The starting design was an antibody Fv set against a DUF4325 domain-containing protein from Pseudomonadota. Its heavy chain supplied most of the interface, lying along an acidic helix of the target, while its light chain reached residues near the target's N-terminus. Structures and outcomes alike were computed rather than measured, so every statement about binding is a prediction. Residues are numbered sequentially along each chain, not by an antibody convention.

Target sequence: MAVQKVLNIAKDFSRYPAGRVVTDGPYSGQGFREEFLVPAMEAGEKFTIDLDGTRGYGSSFLEEAFGGLVREGYSSEKILSLLTFQTNDESLIIEIREYIKDA

Starting design: VH: QVQLVQSGGGVVQPGRSLKLSCLASGYNFTKYSMNWVKQRPGRGLEWIGRIIVSSGLIHYNQDFKDRFTISRDKSKNTLYLQMNSLRPEDTAVYYCARTAIRYLGDWGQGTLVTVSS VL: DIQMTQSPSTLSASVGDRVTITCKASENIDSSLSWYQQKPGKAPKLLIYGASSLQTGVPSRFSGSGSGTDFTLTISSLQPDDFATYYCGQFSGLPTTFGQGTKVEVK

A model of the two together, with the target as the first chain:
Amino acid sequence: MAVQKVLNIAKDFSRYPAGRVVTDGPYSGQGFREEFLVPAMEAGEKFTIDLDGTRGYGSSFLEEAFGGLVREGYSSEKILSLLTFQTNDESLIIEIREYIKDA
Amino acid sequence: QVQLVQSGGGVVQPGRSLKLSCLASGYNFTKYSMNWVKQRPGRGLEWIGRIIVSSGLIHYNQDFKDRFTISRDKSKNTLYLQMNSLRPEDTAVYYCARTAIRYLGDWGQGTLVTVSS
Amino acid sequence: DIQMTQSPSTLSASVGDRVTITCKASENIDSSLSWYQQKPGKAPKLLIYGASSLQTGVPSRFSGSGSGTDFTLTISSLQPDDFATYYCGQFSGLPTTFGQGTKVEVK
Repeated sequence: MAVQKVLNIAKDFSRYPAGRVVTDGPYSGQGFREEFLVPAMEAGEKFTIDLDGTRGYGSSFLEEAFGGLVREGYSSEKILSLLTFQTNDESLIIEIREYIKDA
Repeated sequence: QVQLVQSGGGVVQPGRSLKLSCLASGYNFTKYSMNWVKQRPGRGLEWIGRIIVSSGLIHYNQDFKDRFTISRDKSKNTLYLQMNSLRPEDTAVYYCARTAIRYLGDWGQGTLVTVSS
Repeated sequence: DIQMTQSPSTLSASVGDRVTITCKASENIDSSLSWYQQKPGKAPKLLIYGASSLQTGVPSRFSGSGSGTDFTLTISSLQPDDFATYYCGQFSGLPTTFGQGTKVEVK
């Protein structure tokens, strides 16, 4: 039985993710994308992104983190084949998937 | 094939500075974060810090933040460690290492720094 | 800081023995634990990531298990090449921290 890897944003990155780009602060969407998501795409490994435990997410954070992967050159199909999401707030999953599809 | 080739070590007197280099090849340097790790003779591993190569954002171990600076040159595929105000307890082998996602998957060969009067 | 404690500090073993090394985290780190092997004069080498995933090129006699705070590295049948020092490392929190090491030496 294979154990799928989990990236917990609150634990592994910040309880207070905020901002779009790295000049907005140390825990921006760009920062999360570059430190965790880009290496995951390059490795081709499947991950579950656990969204629970933070004080919340701004849309600019989520769009830059996940929509930014498309702008980095990864297809929406590849992104969605490698990333799955876990959260008590399923509206976040819908929002994130829209950013990936619309970017 | 990932290679991390280190240079810049040596014997220096207390109070002096030294800059270590780590040349990366075999992968896209800007797609990963890079780390420095200290190992004193006969001792375990101590993490110094990590730099996200693309943005230059750095996470430091607070024990090192005042005297050590991590940097990189994206055009030269090179990671640096600037060590200032060196003390005898800084005598160690220093490793550079590439972060995969949540582990140090590739390591340089290590650079010995000796701080001795 | 998350403290990582390895047991034992030193282990004497013979070729063919089953070797077990433990690593305990001071707080829950889920599966964010890796194991490294280091031989004298050499850089550490990744063996196990994500607590239980075997790195490419690492012999199948190595295995990892555990989650939360308690983790184990097992060598099912010790080979001459396996006499080395082993470290665990956690990547759940900052700063990244390592166990103090377990030296596996010839009995």

In CDR-H2, heavy Arg50 formed a salt bridge with target Glu35, which also took a hydrogen bond from heavy His59, and heavy Ser54 and Ser55 hydrogen-bonded to target Glu34. Heavy Lys31 and Tyr32 lay further along the helix, over target Val38, Pro39 and Glu42. In CDR-H3, heavy Ile101 rested against target Pro39, Ala40 and Phe47, and heavy Arg102 reached target Asp12. Light Asp30 paired with target Lys11. Each trial modified the best design so far, the incumbent.

The first trial put leucine in place of heavy Arg102 and lysine in place of light Ser32, and was predicted to strengthen binding. The arginine had lain against target Leu7 and Phe36 while forming a salt bridge with Asp12. Leucine stayed against target Leu7 and Asp12, and the lysine took over the salt bridge from a previously idle position. This division of labour plausibly suited a site mixing hydrophobic and charged groups, although neither substitution could be credited separately. Both were carried forward.

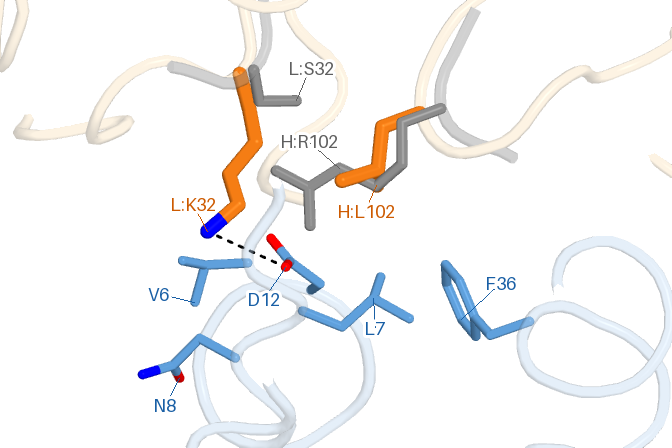
Leucine in place of heavy Arg102 and lysine in place of light Ser32 near target Leu7, Asp12 and Phe36, with old side chains gray, new ones orange and target residues blue. Dashes in these pictures mark polar contacts in a single prediction; the text follows the consensus of the predictions, so the two can differ.

Histidine in place of heavy Lys31 left predicted binding about the same. It kept the contacts with target Val38 and Glu42 but gave up the lysine's salt bridge to target Glu72, which therefore seemed to contribute little. The incumbent stood.

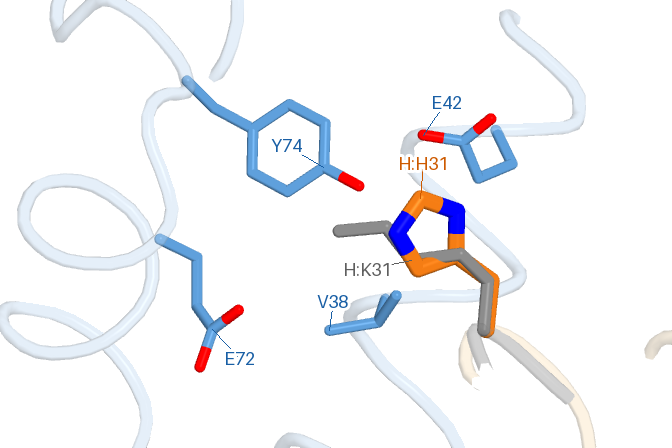
Histidine in place of heavy Lys31, with target Val38, Glu42 and Glu72.

Aspartate in place of heavy Ser55, together with valine in place of heavy Leu57, gave a large predicted loss. Where serine had hydrogen-bonded to target Glu34, aspartate set one negative charge beside another. The shorter valine still met target Val22 but no longer Pro26. Repulsion was the likelier cause, though this trial could not separate the two, and neither was kept.

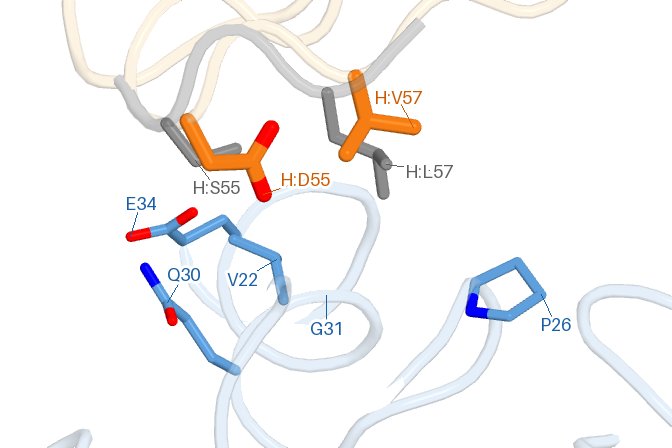
Aspartate in place of heavy Ser55 and valine in place of heavy Leu57, with target Val22, Pro26 and Glu34.

With serine in place of light Gly50, the prediction hardly moved. Glycine had made no steady contact, and serine only grazed target Lys5, apparently too little to matter. It was not adopted.

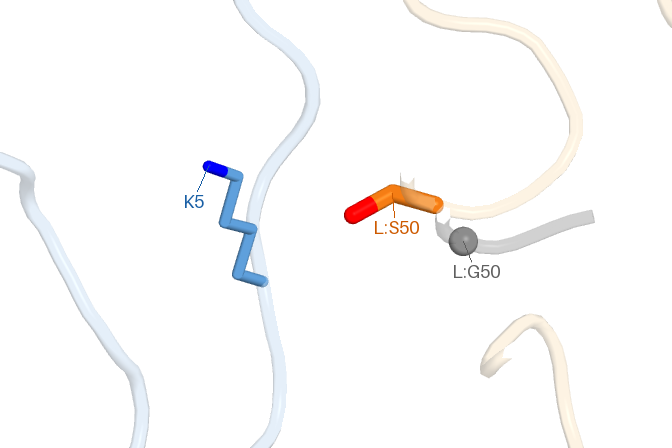
Serine in place of light Gly50, with target Lys5.

Isoleucine in place of heavy Lys31 also came out about level in the prediction and was set aside. Contact with target Val38 and Glu42 persisted, while the salt bridge to Glu72 and the hydrogen bond from heavy Ser55 to target Glu34 disappeared. Position 31 seemed not to need a charge.

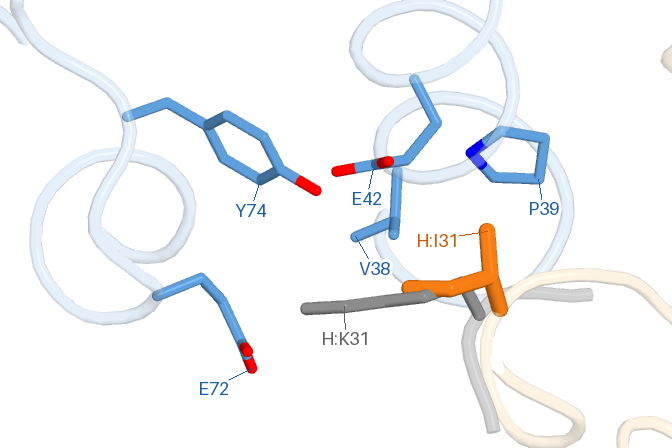
Isoleucine in place of heavy Lys31, with target Val38, Glu42 and Glu72.

Threonine in place of heavy Tyr32 was predicted to weaken binding. The tyrosine had rested on target Pro39, which threonine scarcely reached. Nearby, heavy Lys31 switched its salt bridge from target Glu72 to Glu42, and heavy Leu102 lost contact with target Asp12. Aromatic rings stack well against proline, so removing that surface probably mattered. Tyrosine stayed.

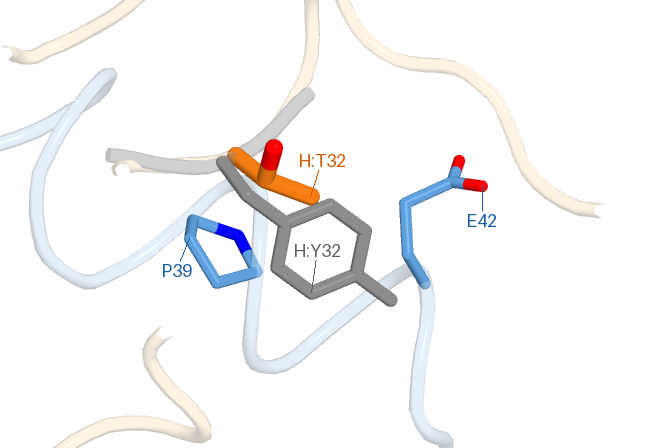
Threonine in place of heavy Tyr32, with target Pro39 and Glu42.

Threonine in place of light Ser92 brought a predicted gain. Serine had only brushed target Lys11 and Asp12, whereas threonine hydrogen-bonded to the backbone of Lys11 and to Asp12. Heavy Ile101 also gained contact with target Phe36. Both side chains carry a hydroxyl, but threonine's branching may have held it in a better orientation. This design became the incumbent.

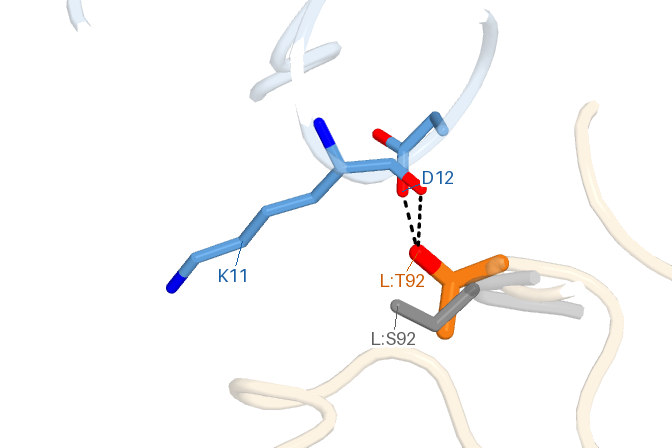
Threonine in place of light Ser92, with target Lys11 and Asp12.

The next trial combined histidine in place of heavy Lys31 with lysine in place of light Gly93, and came out behind in the prediction. Histidine again lost the bridge to target Glu72, and the new lysine, like the glycine, found no steady partner. Light Tyr49 gained a hydrogen bond to target Lys5, while heavy Ile101 left target Phe36. Histidine's earlier neutrality cast suspicion on the lysine, but the contacts gave no clear explanation. Both were dropped.

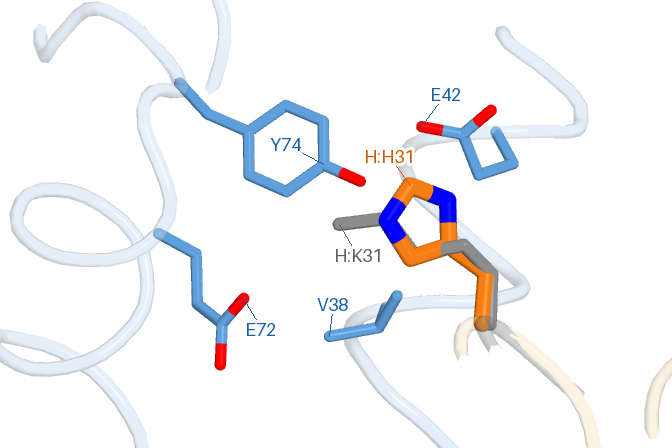
Histidine in place of heavy Lys31, with target Val38, Glu42 and Glu72.

Valine in place of heavy Leu57, now tested alone, made no appreciable predicted difference and was not retained. In this incumbent the leucine only skimmed target Val22 and Pro26, and valine settled against Val22. That tolerance pointed to the aspartate at heavy position 55 as the source of the earlier large loss.

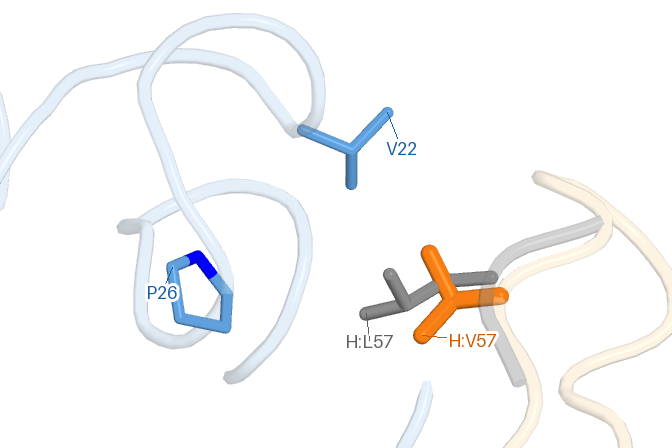
Valine in place of heavy Leu57, with target Val22 and Pro26.

Glycine in place of heavy Ser54, paired with lysine in place of light Gly93, produced a predicted loss. Removing the serine's side chain removed its hydrogen bond to target Glu34. The lysine made only glancing contact with target Lys11, and heavy Ile101 again left target Phe36. Either substitution could have contributed, and the incumbent was unchanged.

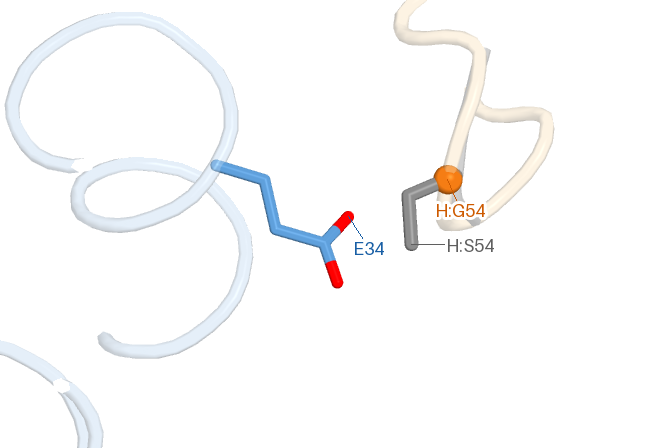
Glycine in place of heavy Ser54, with target Glu34.

Predicted binding held steady with phenylalanine in place of heavy Tyr32 and histidine in place of light Tyr49. Phenylalanine preserved the contacts with target Pro39 and Glu42, suggesting that the ring mattered more than the hydroxyl. Histidine had less contact with target Lys5 than tyrosine had. Heavy Ile101 lost target Phe36 here too, so that contact alone seemed a poor guide to the outcome. Neither substitution was kept.

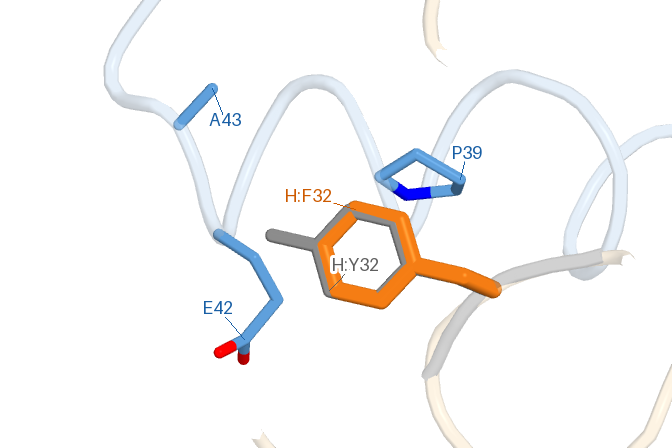
Phenylalanine in place of heavy Tyr32, with target Pro39 and Glu42.

Isoleucine in place of heavy Ser55 and arginine in place of heavy Leu102 were together predicted to weaken binding greatly, and the antibody took a different pose. The serine's hydrogen bonds to target Glu34 vanished, and isoleucine lay against target Leu7 instead. Arginine formed salt bridges with target Glu34 and Glu72, away from the leucine's site at Leu7, Asp12 and Phe36. Losing the serine anchor, or restoring a positive charge near light Lys32, might have unsettled the original arrangement. The pair was discarded.

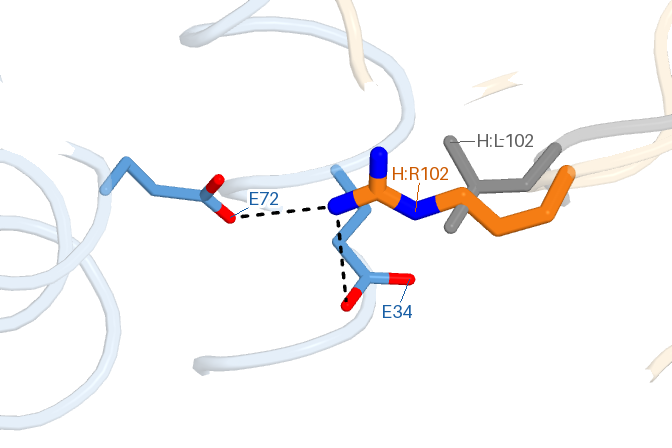
Arginine in place of heavy Leu102, with target Glu34 and Glu72 and the old binder laid onto the new pose.

A design with serine in place of light Gly93 and tyrosine in place of light Leu94 fell behind in the prediction. Position 93 remained without steady contact. The leucine had lightly touched target Tyr27, whereas tyrosine hydrogen-bonded to target Glu35, and heavy His59 lost its own bond to that residue. One bond thus seemed merely to replace another, leaving the loss unexplained, although every design without light Gly93 had so far done worse. The incumbent remained.

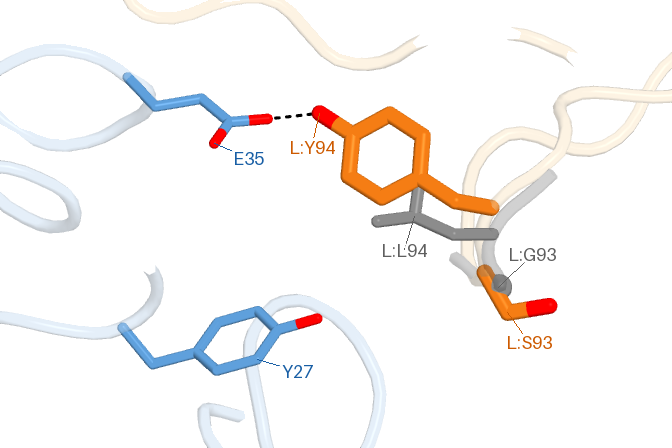
Serine in place of light Gly93 and tyrosine in place of light Leu94, with target Tyr27 and Glu35.

Histidine in place of heavy Lys31, this time with isoleucine in place of light Thr92, was predicted to weaken binding. Histidine exchanged the bridge to target Glu72 for a hydrogen bond to Glu42. Isoleucine still lay against target Lys11 and Asp12 but could not make threonine's hydrogen bonds. Since both are branched, and histidine alone had been neutral, the missing hydroxyl was the probable cause. Neither went forward.

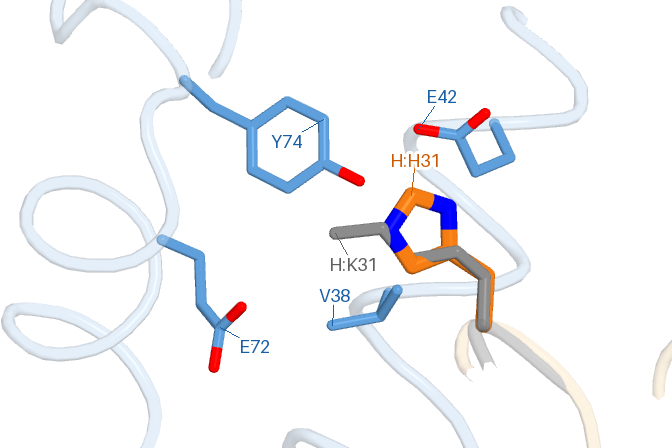
Histidine in place of heavy Lys31, with target Val38, Glu42 and Glu72.

When histidine in place of heavy Lys31 was joined by leucine in place of heavy Ile52, the design came out ahead in the prediction. Histidine kept its usual contacts with target Val38 and Glu42. Isoleucine had lain against target Glu34 and Glu35, whereas leucine met Gly31 and Glu35. Heavy His59 gave up its hydrogen bond to target Glu35 and came against Tyr27. Given histidine's neutrality alone, the gain probably came from leucine, whose shape may have fitted the space that a glycine leaves on a helix. Both entered the incumbent.

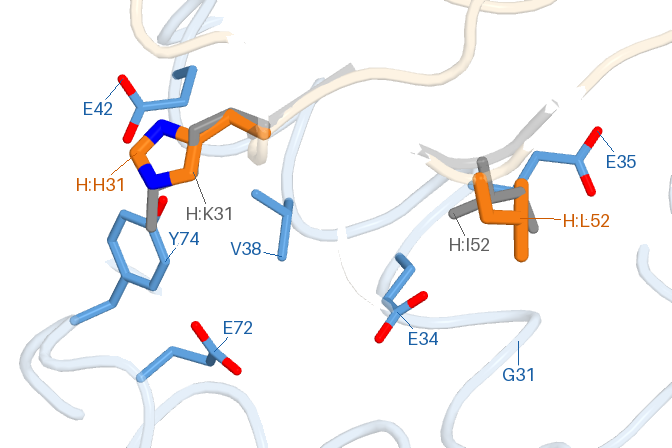
Histidine in place of heavy Lys31 and leucine in place of heavy Ile52, with target Gly31, Glu34, Glu35, Val38 and Glu42.

Tryptophan in place of heavy His31 and lysine in place of heavy Tyr32 led to a large predicted loss. Tryptophan kept target Glu42 but lost Val38, and lysine met target Pro39 with a flexible chain instead of a ring. Heavy Ser54 also lost its hydrogen bond to target Glu34. Added bulk and the missing ring could both have disturbed the fit along the helix, and the pair was rejected.

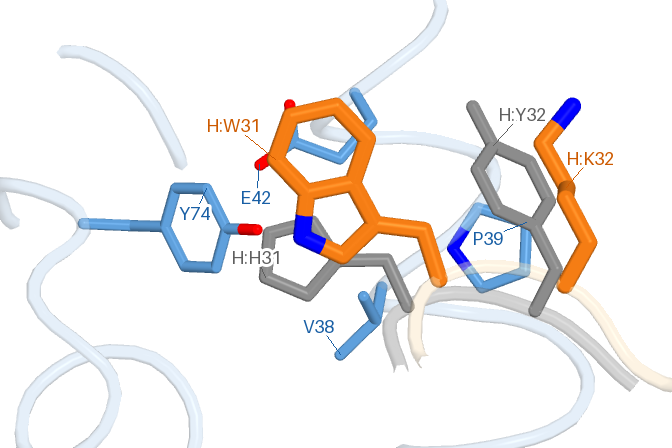
Tryptophan in place of heavy His31 and lysine in place of heavy Tyr32, with target Val38, Pro39 and Glu42.

Methionine in place of heavy Leu52, with tryptophan in place of heavy Leu102, came out far behind in the prediction. Methionine held target Glu35 but not Gly31. Tryptophan kept target Asp12 and spread over Val6, Leu7 and Phe47, but lost Phe36. Heavy Leu57 and His59 came away from target Pro26 and Tyr27, respectively. The large ring may have displaced the antibody, though methionine could have shared the blame. Both leucines stayed.

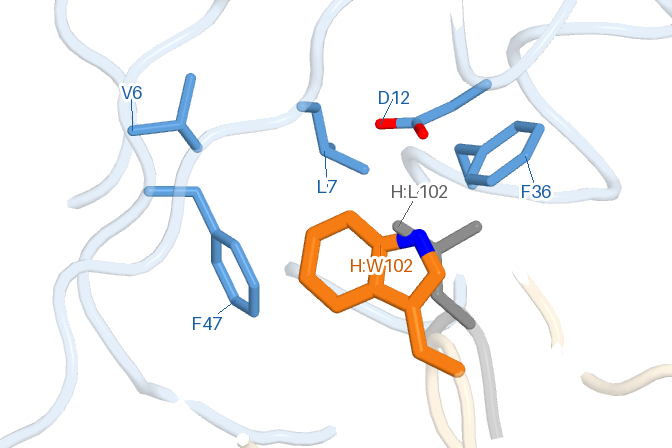
Tryptophan in place of heavy Leu102, with target Val6, Leu7, Asp12, Phe36 and Phe47.

Phenylalanine in place of heavy Tyr32 and tyrosine in place of heavy Arg50 left the prediction essentially unchanged. Phenylalanine covered target Pro39 and also touched Glu42. Tyrosine replaced the salt bridge to target Glu35 with a hydrogen bond and close contact, suggesting that a neutral donor could serve there. The incumbent was retained.

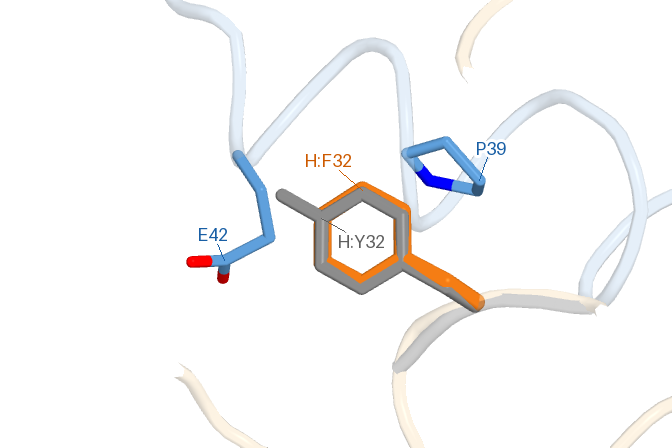
Phenylalanine in place of heavy Tyr32, with target Pro39 and Glu42.

The best design overall therefore carried heavy His31, Leu52 and Leu102 and light Lys32 and Thr92. It came out far ahead of the starting design in the prediction, with a confidently modelled interface.

Final design: VH: QVQLVQSGGGVVQPGRSLKLSCLASGYNFTHYSMNWVKQRPGRGLEWIGRILVSSGLIHYNQDFKDRFTISRDKSKNTLYLQMNSLRPEDTAVYYCARTAILYLGDWGQGTLVTVSS VL: DIQMTQSPSTLSASVGDRVTITCKASENIDSKLSWYQQKPGKAPKLLIYGASSLQTGVPSRFSGSGSGTDFTLTISSLQPDDFATYYCGQFTGLPTTFGQGTKVEVK

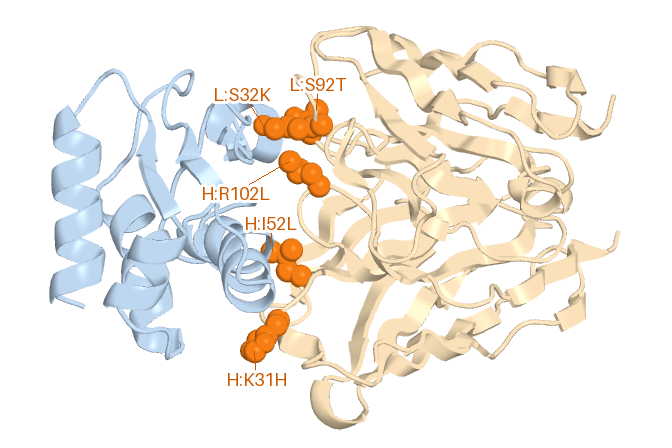
The whole final complex, with the target pale blue, the binder pale orange and side chains that differ from the start shown as orange spheres.

Along the target's acidic helix, the predictions favored small hydroxyl side chains at heavy 54 and 55 for target Glu34, a donor such as arginine or tyrosine at heavy 50 for Glu35, and leucine at heavy 52 over Gly31. They favored an aromatic ring at heavy 32 against target Pro39, beside heavy Ile101, which contacted Pro39, Ala40 and Phe47 but was never varied. Around target Lys11 and Asp12, they favored leucine at heavy 102 together with lysine at light 32 for the salt bridge and threonine at light 92 for hydrogen bonding, alongside the unchanged light Asp30. Heavy 31 and 57 and light 49 and 50 tolerated modest changes.

The predictions argued against a negative charge beside target Glu34, loss of the hydroxyls at heavy 54 and 55 or light 92, and loss of the ring at heavy 32. Tryptophan at heavy 31 or 102 and replacement of light Gly93 were also best avoided, although, like several of these changes, they were tested only in combination.